Interviewer: The target is a bacterial HTH ArsR-type domain-containing protein: MRAFDVLGDPVRRRILELLAEGERTSGAVTEVITAEFGISQPAVSQHLRVLRDTGFATVRAEGTRRLYAVDAAPLREVDAWLDRFRTR

The starting binder is an antibody Fv: VH: EVQLVESGGGLVQPGGSLRLSCAASGFTFSDYAMHWVRQAPGKGLEWVARIDIILGITRYADSVKGRFTISADTSKNTAYLQMNSLRAEDTAVYYCARERDGYDDDGDFFDYWGQGTLVTVSS VL: DIQMTQSPSSLSASVGDRVTITCRASQDLGPSADAFLAWYQQKPGKAPKLLIYWASTLQSGVPSRFSGSGSGTDFTLTISSLQPEDFATYYCQQSYLGRYTFGQGTKVEIK

Predicted structure:
Amino acid sequence: MRAFDVLGDPVRRRILELLAEGERTSGAVTEVITAEFGISQPAVSQHLRVLRDTGFATVRAEGTRRLYAVDAAPLREVDAWLDRFRTR
Amino acid sequence: EVQLVESGGGLVQPGGSLRLSCAASGFTFSDYAMHWVRQAPGKGLEWVARIDIILGITRYADSVKGRFTISADTSKNTAYLQMNSLRAEDTAVYYCARERDGYDDDGDFFDYWGQGTLVTVSS
Amino acid sequence: DIQMTQSPSSLSASVGDRVTITCRASQDLGPSADAFLAWYQQKPGKAPKLLIYWASTLQSGVPSRFSGSGSGTDFTLTISSLQPEDFATYYCQQSYLGRYTFGQGTKVEIK
Repeated sequence: MRAFDVLGDPVRRRILELLAEGERTSGAVTEVITAEFGISQPAVSQHLRVLRDTGFATVRAEGTRRLYAVDAAPLREVDAWLDRFRTR
Repeated sequence: EVQLVESGGGLVQPGGSLRLSCAASGFTFSDYAMHWVRQAPGKGLEWVARIDIILGITRYADSVKGRFTISADTSKNTAYLQMNSLRAEDTAVYYCARERDGYDDDGDFFDYWGQGTLVTVSS
Repeated sequence: DIQMTQSPSSLSASVGDRVTITCRASQDLGPSADAFLAWYQQKPGKAPKLLIYWASTLQSGVPSRFSGSGSGTDFTLTISSLQPEDFATYYCQQSYLGRYTFGQGTKVEIK
């Protein structure tokens, strides 16, 4: 799945904004996203799974907690594409 | 009780097609991701495909990409594997498996498996 | 793709023995590699059964004689006192970045 496909979904963009503010558990992300979008908890979990599997988010264990954080590395594809238009 | 029942296996010639079904019961089907995993006779396990049922996102092993299609029908609580352009090396027992827990950090592993269905590809 | 190599490929043991099986990934499974490693047990003619996930967490209903450890590229499954029902083939499985690969299996046989 390419970076533009990942970012094309408003739920995933909002999750990335939350994670850019700081590390969060999946439960903390779910609480905000279910309230804002009215989608189910399993749906939020699947969006987080997409972000993790495509490298936009990393997960680390802290005891029994799993903390998600944003990883900007996949955004290089988007930057490279945008640079084609910025030379004007 | 969680149950997964595969069907549709059989003997098929190389280049042929076959569709496998995985009938699910005992859980909320749409909350989970489903997988196909195969095992050639006397060999180890090989992951084949995944579908996230809520988002409809699919992934495939490189060995089957372009030939196999995973899908699901939530009205029937059934996942499918459409296998086209079959080859001798596709001969295996095919298992469907449920990805553990659809709404927590517990994904990535298969907590329930069906009994398997045998696909034999030979002349 | 990430290759998972198990060692040994087979072993013979007696009831009561301590058994150790290793699994090595061809590359690091990320900053929390344990989050992406599971172990399965498979008996002849049966589907695999999940034993351990997150490298060390026992699945519900799995006896406490099973334990797992490891991180990075090296992982271990231990059976502290082998029982007659534990003679089976064991597989490790990684799931890093949505790619799923199994080790080739380790067959545990009665001596």

Where do they meet?

Designer: Mainly along a target helix bearing Gln41, Pro42, Gln46, Arg49, Arg52 and Asp53, and on strands bearing Val59, Arg60 and Arg66. Binder residues are labelled heavy or light and numbered sequentially along each chain; unlabelled residues are the target's. Every structure and outcome here is a computed prediction, not a measurement.

Interviewer: The first candidate has light F36S and Y100R. Light Phe36 rests against Arg52 and Val59, and light Tyr100 hydrogen-bonds to Arg49. Do these substitutions undermine what the starting design does well?

Designer: Yes, they are predicted to undermine it. Light Arg100 forms a salt bridge with Asp53, but the serine makes no lasting contact. One new charge pair probably cannot replace what two aromatic side chains supply.

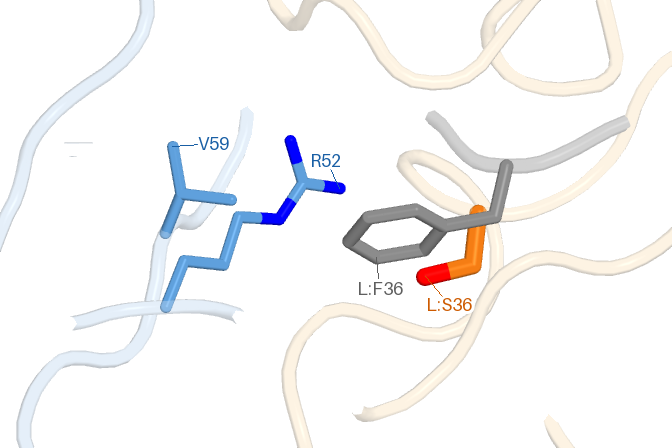
Light F36S beside Arg52 and Val59, with the old side chain gray, the new one orange and target residues blue. These views use one predicted model apiece and draw its polar contacts as dashes; the discussion ignores those that don't recur across predictions.

Interviewer: Next are heavy A33T and D108P. The alanine has no stable contact; the aspartate pairs with Arg49 and Arg52 but lies near Asp53. Harmful or helpful?

Designer: Helpful, by prediction, so this becomes the incumbent, the design to beat. Heavy Thr33 hydrogen-bonds to Arg49, heavy Pro108 lies against Arg52, and heavy Arg50 gains a salt bridge to Asp53. Relieving repulsion between the aspartates may contribute.

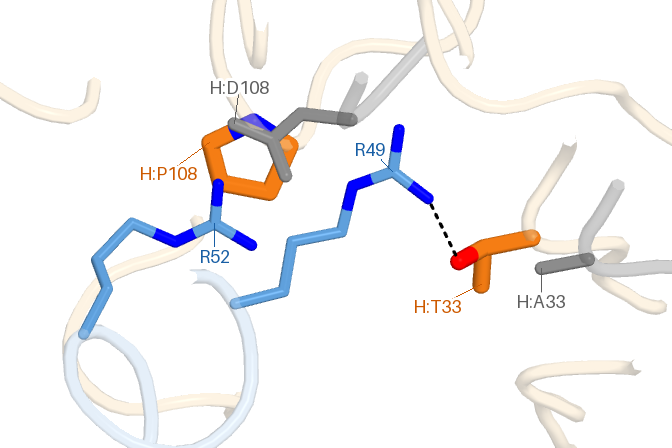
Heavy D108P and A33T with Arg49 and Arg52.

Interviewer: Heavy Asp31 sits against Pro42, and light Gly98 now grazes Asp53. Do heavy D31L and light G98T leave binding intact?

Designer: No, they severely impair predicted binding. No reliable pose emerges, so contacts cannot explain why.

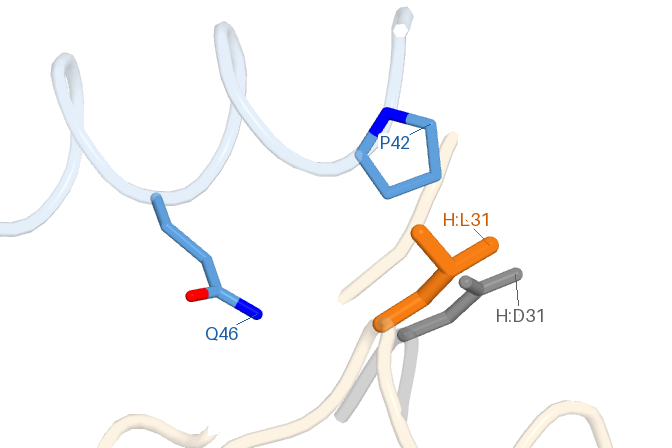
Heavy D31L laid onto the earlier design's pose, with Pro42 and Gln46.

Interviewer: Light Asp34 hydrogen-bonds to the Ala61 backbone. Does light D34E, with light G98D beside Asp53, preserve affinity?

Designer: No, predicted affinity drops. The longer glutamate loses the backbone bond, and light Asp98 presses a negative charge against Asp53. Either could be costly.

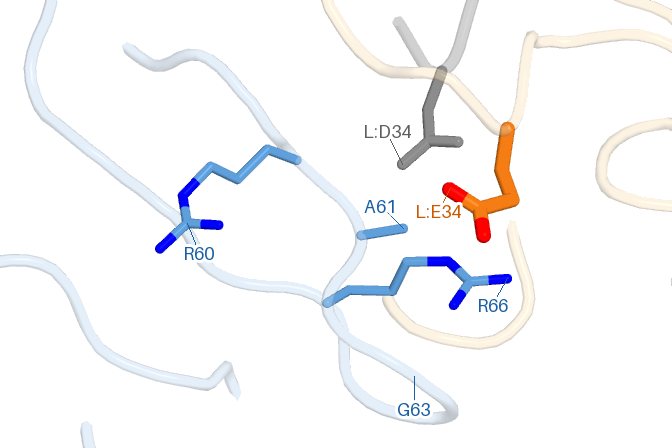
Light D34E with Arg60, Ala61, Gly63 and Arg66.

Interviewer: Heavy Gly107 brushes Arg52, and light Tyr100 brushes Asp53. Do heavy G107Y and light Y100P undermine the incumbent?

Designer: Yes, in the model they do. The new tyrosine only skims Arg66, and the proline holds no contact. Hydrogen bonds from heavy Ser30 to Gln46 and heavy Thr33 to Arg49 disappear, suggesting that the disturbance spreads.

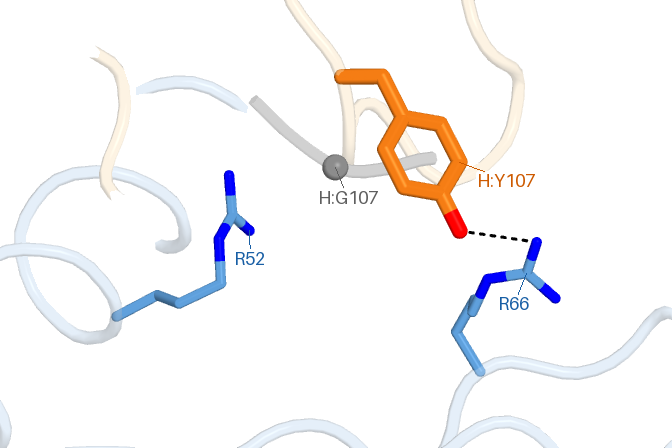
Heavy G107Y with Arg52 and Arg66.

Interviewer: Light S32W and D34W replace a serine just reaching Arg60 and the aspartate bonded to Ala61. Do they help or harm the complex?

Designer: They are expected to harm it. Light Trp32 covers Thr58, Val59 and Arg60, but light Trp34 finds no partner and light Pro31 leaves Thr58. The added surface apparently fails to repay those losses.

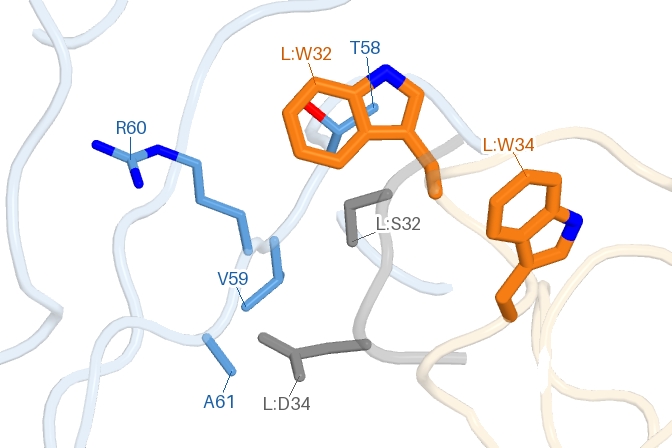
Light S32W and D34W with Thr58, Val59, Arg60 and Ala61.

Interviewer: Heavy Ile54 nestles against Pro42, Ala43 and Gln46, its backbone bonding to Gln46. Does heavy I54D, with light S32T at the edge of Arg60, leave binding intact?

Designer: No, computed binding is far worse. Light Thr32 meets Thr58, but heavy Asp54 scarcely reaches the helix. A charged group is costly to remove from water, so it probably suits this largely nonpolar patch poorly.

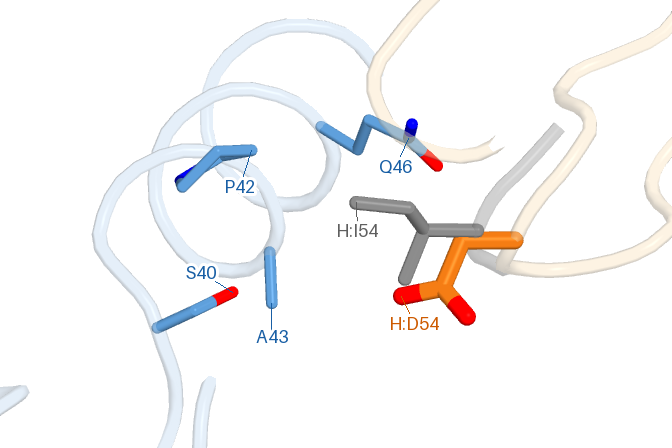
Heavy I54D with Ser40, Pro42, Ala43 and Gln46.

Interviewer: The heavy Gly102 backbone bonds to Arg49, while light Tyr53, in the framework, grazes Arg66. Does affinity survive heavy G102D and light Y53F?

Designer: Yes, predicted affinity is about the same, and the incumbent stays. Heavy Asp102 loses the bond, and the phenylalanine still grazes Arg66. A new salt bridge from light Asp34 to Arg66 may compensate.

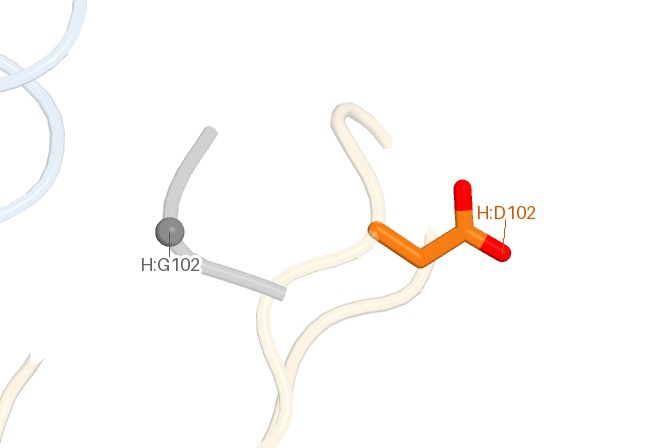
Heavy G102D, with the old binder laid onto the new pose and no target residue close enough to draw.

Interviewer: Heavy T33E and G102S replace two hydrogen-bond partners of Arg49. Do they undermine what the incumbent does well?

Designer: Yes, the prediction worsens. Heavy Glu33 makes a salt bridge to Arg49, but heavy Ser102 disengages and heavy Pro108 comes off Arg52. An attractive charge pair seems insufficient when neighboring contacts give way.

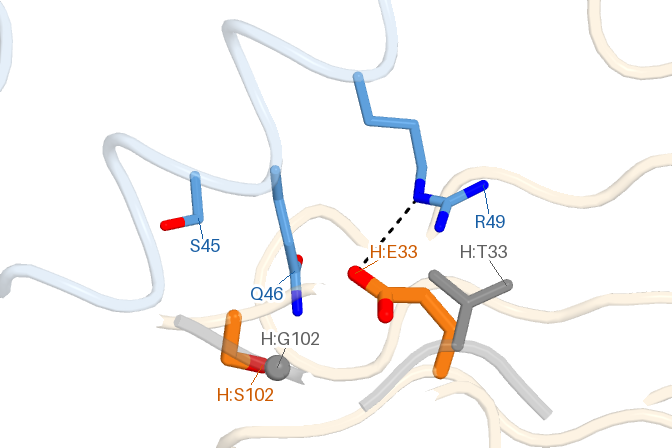
Heavy T33E and G102S with Ser45, Gln46 and Arg49.

Interviewer: Heavy Tyr103 leans on Gln41 and Pro42, its backbone bonding to Ser45, and heavy Asp106 skims Arg66. Are heavy Y103N and D106W harmful or helpful?

Designer: Harmful, as modelled. Heavy Asn103 bonds to Ser26 and Gln41, and heavy Trp106 lies against Arg52 and Tyr68, while light Trp54 loses Val59. These mixed changes offer no clear explanation.

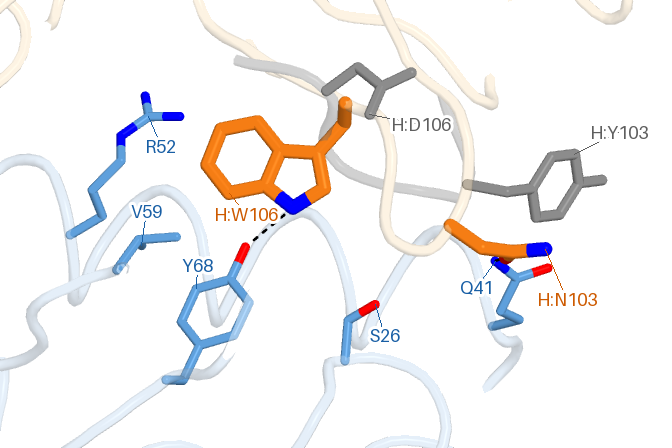
Heavy Y103N and D106W with Ser26, Gln41, Arg52 and Tyr68, the old binder laid onto the new pose.

Interviewer: Heavy D101N replaces an aspartate in faint contact with Arg49, and heavy Y103V replaces that same tyrosine on Gln41 and Pro42. Do they leave binding intact?

Designer: Yes, and they improve predicted binding, so both carry forward. Heavy Asn101 hydrogen-bonds to Gln41 and heavy Val103 rests against it, while heavy Thr33 and heavy Arg50 close against Arg49. A snugger fit at both spots may be responsible, though neither substitution can be credited alone.

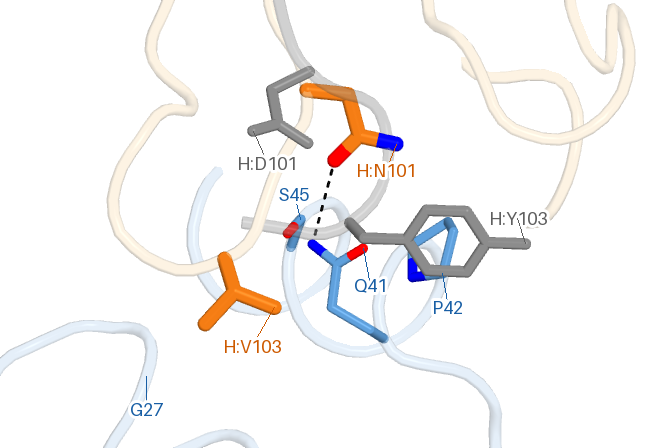
Heavy Y103V and D101N with Gly27, Gln41, Pro42 and Ser45, the old binder laid onto the new pose.

Interviewer: Heavy Asp31 still sits on Pro42, and heavy Ile57 just reaches Met1 and Val50. Do heavy D31I and I57W leave affinity intact?

Designer: No, computed affinity falls. Heavy Ile31 keeps Pro42 and adds a backbone bond to Arg49, and the tryptophan settles on Val50. However, heavy Thr33 and heavy Arg50 stop packing against Arg49, which may matter more.

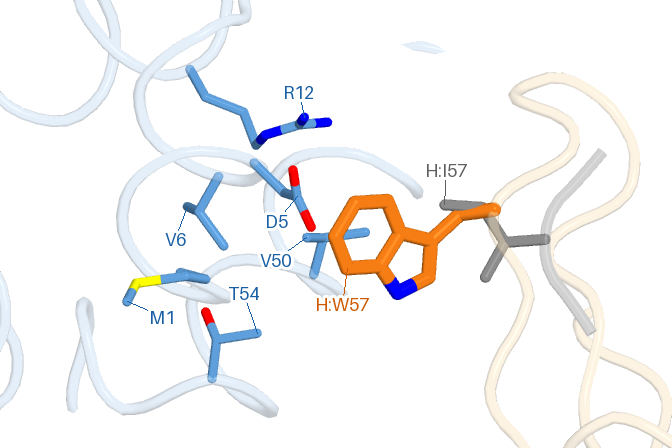
Heavy I57W with nearby residues including Met1, Val50 and Thr54.

Interviewer: Heavy D31S changes that Pro42 contact again, and light T57Y replaces a threonine that touches and hydrogen-bonds to Arg66. Does this candidate undermine the incumbent?

Designer: Yes, it is predicted to. The serine keeps Pro42 and bonds to Arg49 through its backbone; the tyrosine lies on Ala61 and Arg66 without the hydrogen bond. The same packing around Arg49 vanishes again, a plausible shared cause.

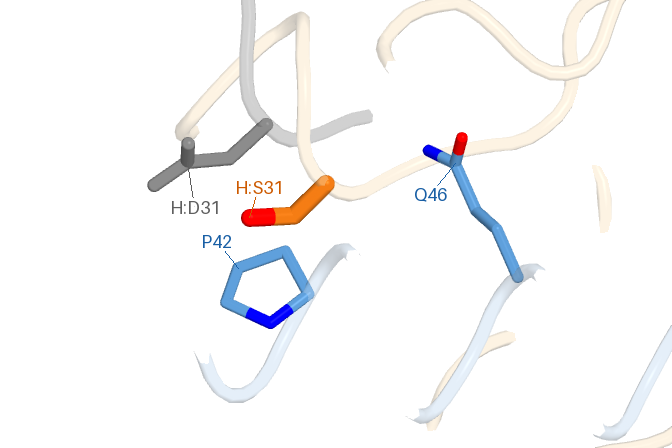
Heavy D31S with Pro42 and Gln46.

Interviewer: Heavy Thr33 both touches and hydrogen-bonds to Arg49, and heavy Gly107 brushes Arg52. Are heavy T33I and G107S harmful or helpful?

Designer: Harmful, according to the prediction. Isoleucine keeps the packing but has no hydroxyl, and the serine only grazes Arg49. Heavy Asp106 gains a salt bridge to Arg49 as heavy Asp52 loses one, so the rearranged polar network may be less favorable.

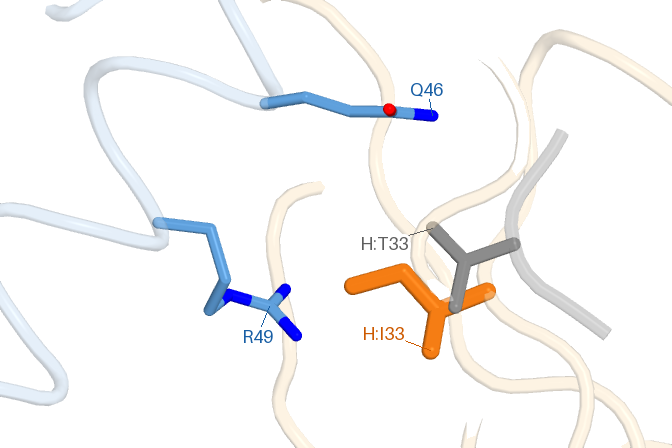
Heavy T33I with Gln46 and Arg49.

Interviewer: Heavy Asn101 bonds to Gln41, and light Phe36 rests on Arg52 and Val59. Do heavy N101L and light F36L leave binding intact?

Designer: Yes, and modelled binding improves, making this the incumbent. Heavy Leu101 meets the nonpolar ring of Pro42. Light Leu36 only skims Arg52 and Val59, but light Ser32 now bonds to the Val59 backbone and heavy Asp105 pairs with Arg66. Together, the substitutions may let the loops settle better.

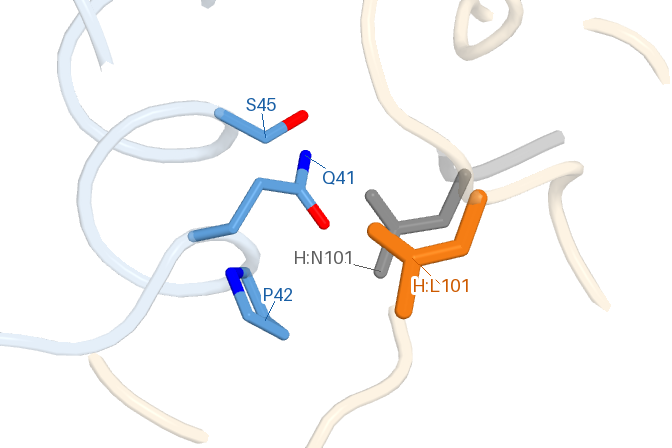
Heavy N101L with Gln41, Pro42 and Ser45.

Interviewer: Which design is best overall?

Designer: That one, predicted to be far better than the start. It carries heavy A33T, D101L, Y103V and D108P, plus light F36L: VH: EVQLVESGGGLVQPGGSLRLSCAASGFTFSDYTMHWVRQAPGKGLEWVARIDIILGITRYADSVKGRFTISADTSKNTAYLQMNSLRAEDTAVYYCARERLGVDDDGPFFDYWGQGTLVTVSS VL: DIQMTQSPSSLSASVGDRVTITCRASQDLGPSADALLAWYQQKPGKAPKLLIYWASTLQSGVPSRFSGSGSGTDFTLTISSLQPEDFATYYCQQSYLGRYTFGQGTKVEIK

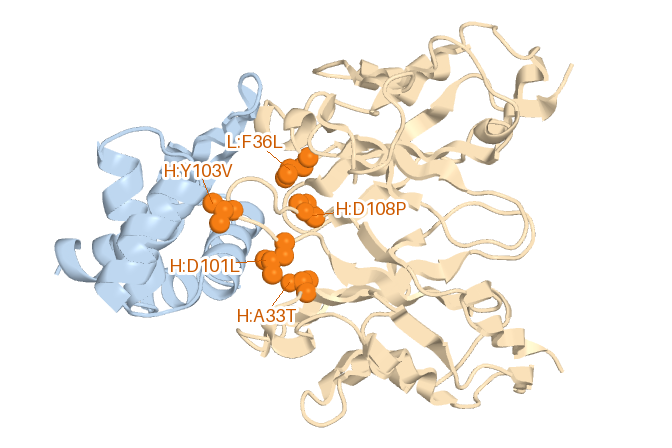
The final complex, with the target pale blue, the binder pale orange and side chains that differ from the start as orange spheres.

Interviewer: What does this target want from a binder?

Designer: The predictions favor aliphatic side chains along the helix from Gln41 to His47, at heavy positions 54, 55, 101 and 103. Around Arg49 they favor a small threonine at heavy 33, acids at heavy 52 and 99, and a hydrogen-bonding tyrosine at light 100. Heavy Arg50 complements Asp53. On the strands, light Ser32 bonds to the Val59 backbone, while light Trp54, light Thr57 and heavy Asp105 give Arg66 an aromatic surface, a hydroxyl and an opposite charge.

They disfavor charge at heavy 54, acids beside Asp53, paired tryptophans at light 32 and 34, and replacing heavy Asp31 or light Gly98. Every substitution comes with a partner, so these preferences are inferences. Across the candidates, a new salt bridge or larger aromatic ring often fails to repay the contacts lost elsewhere.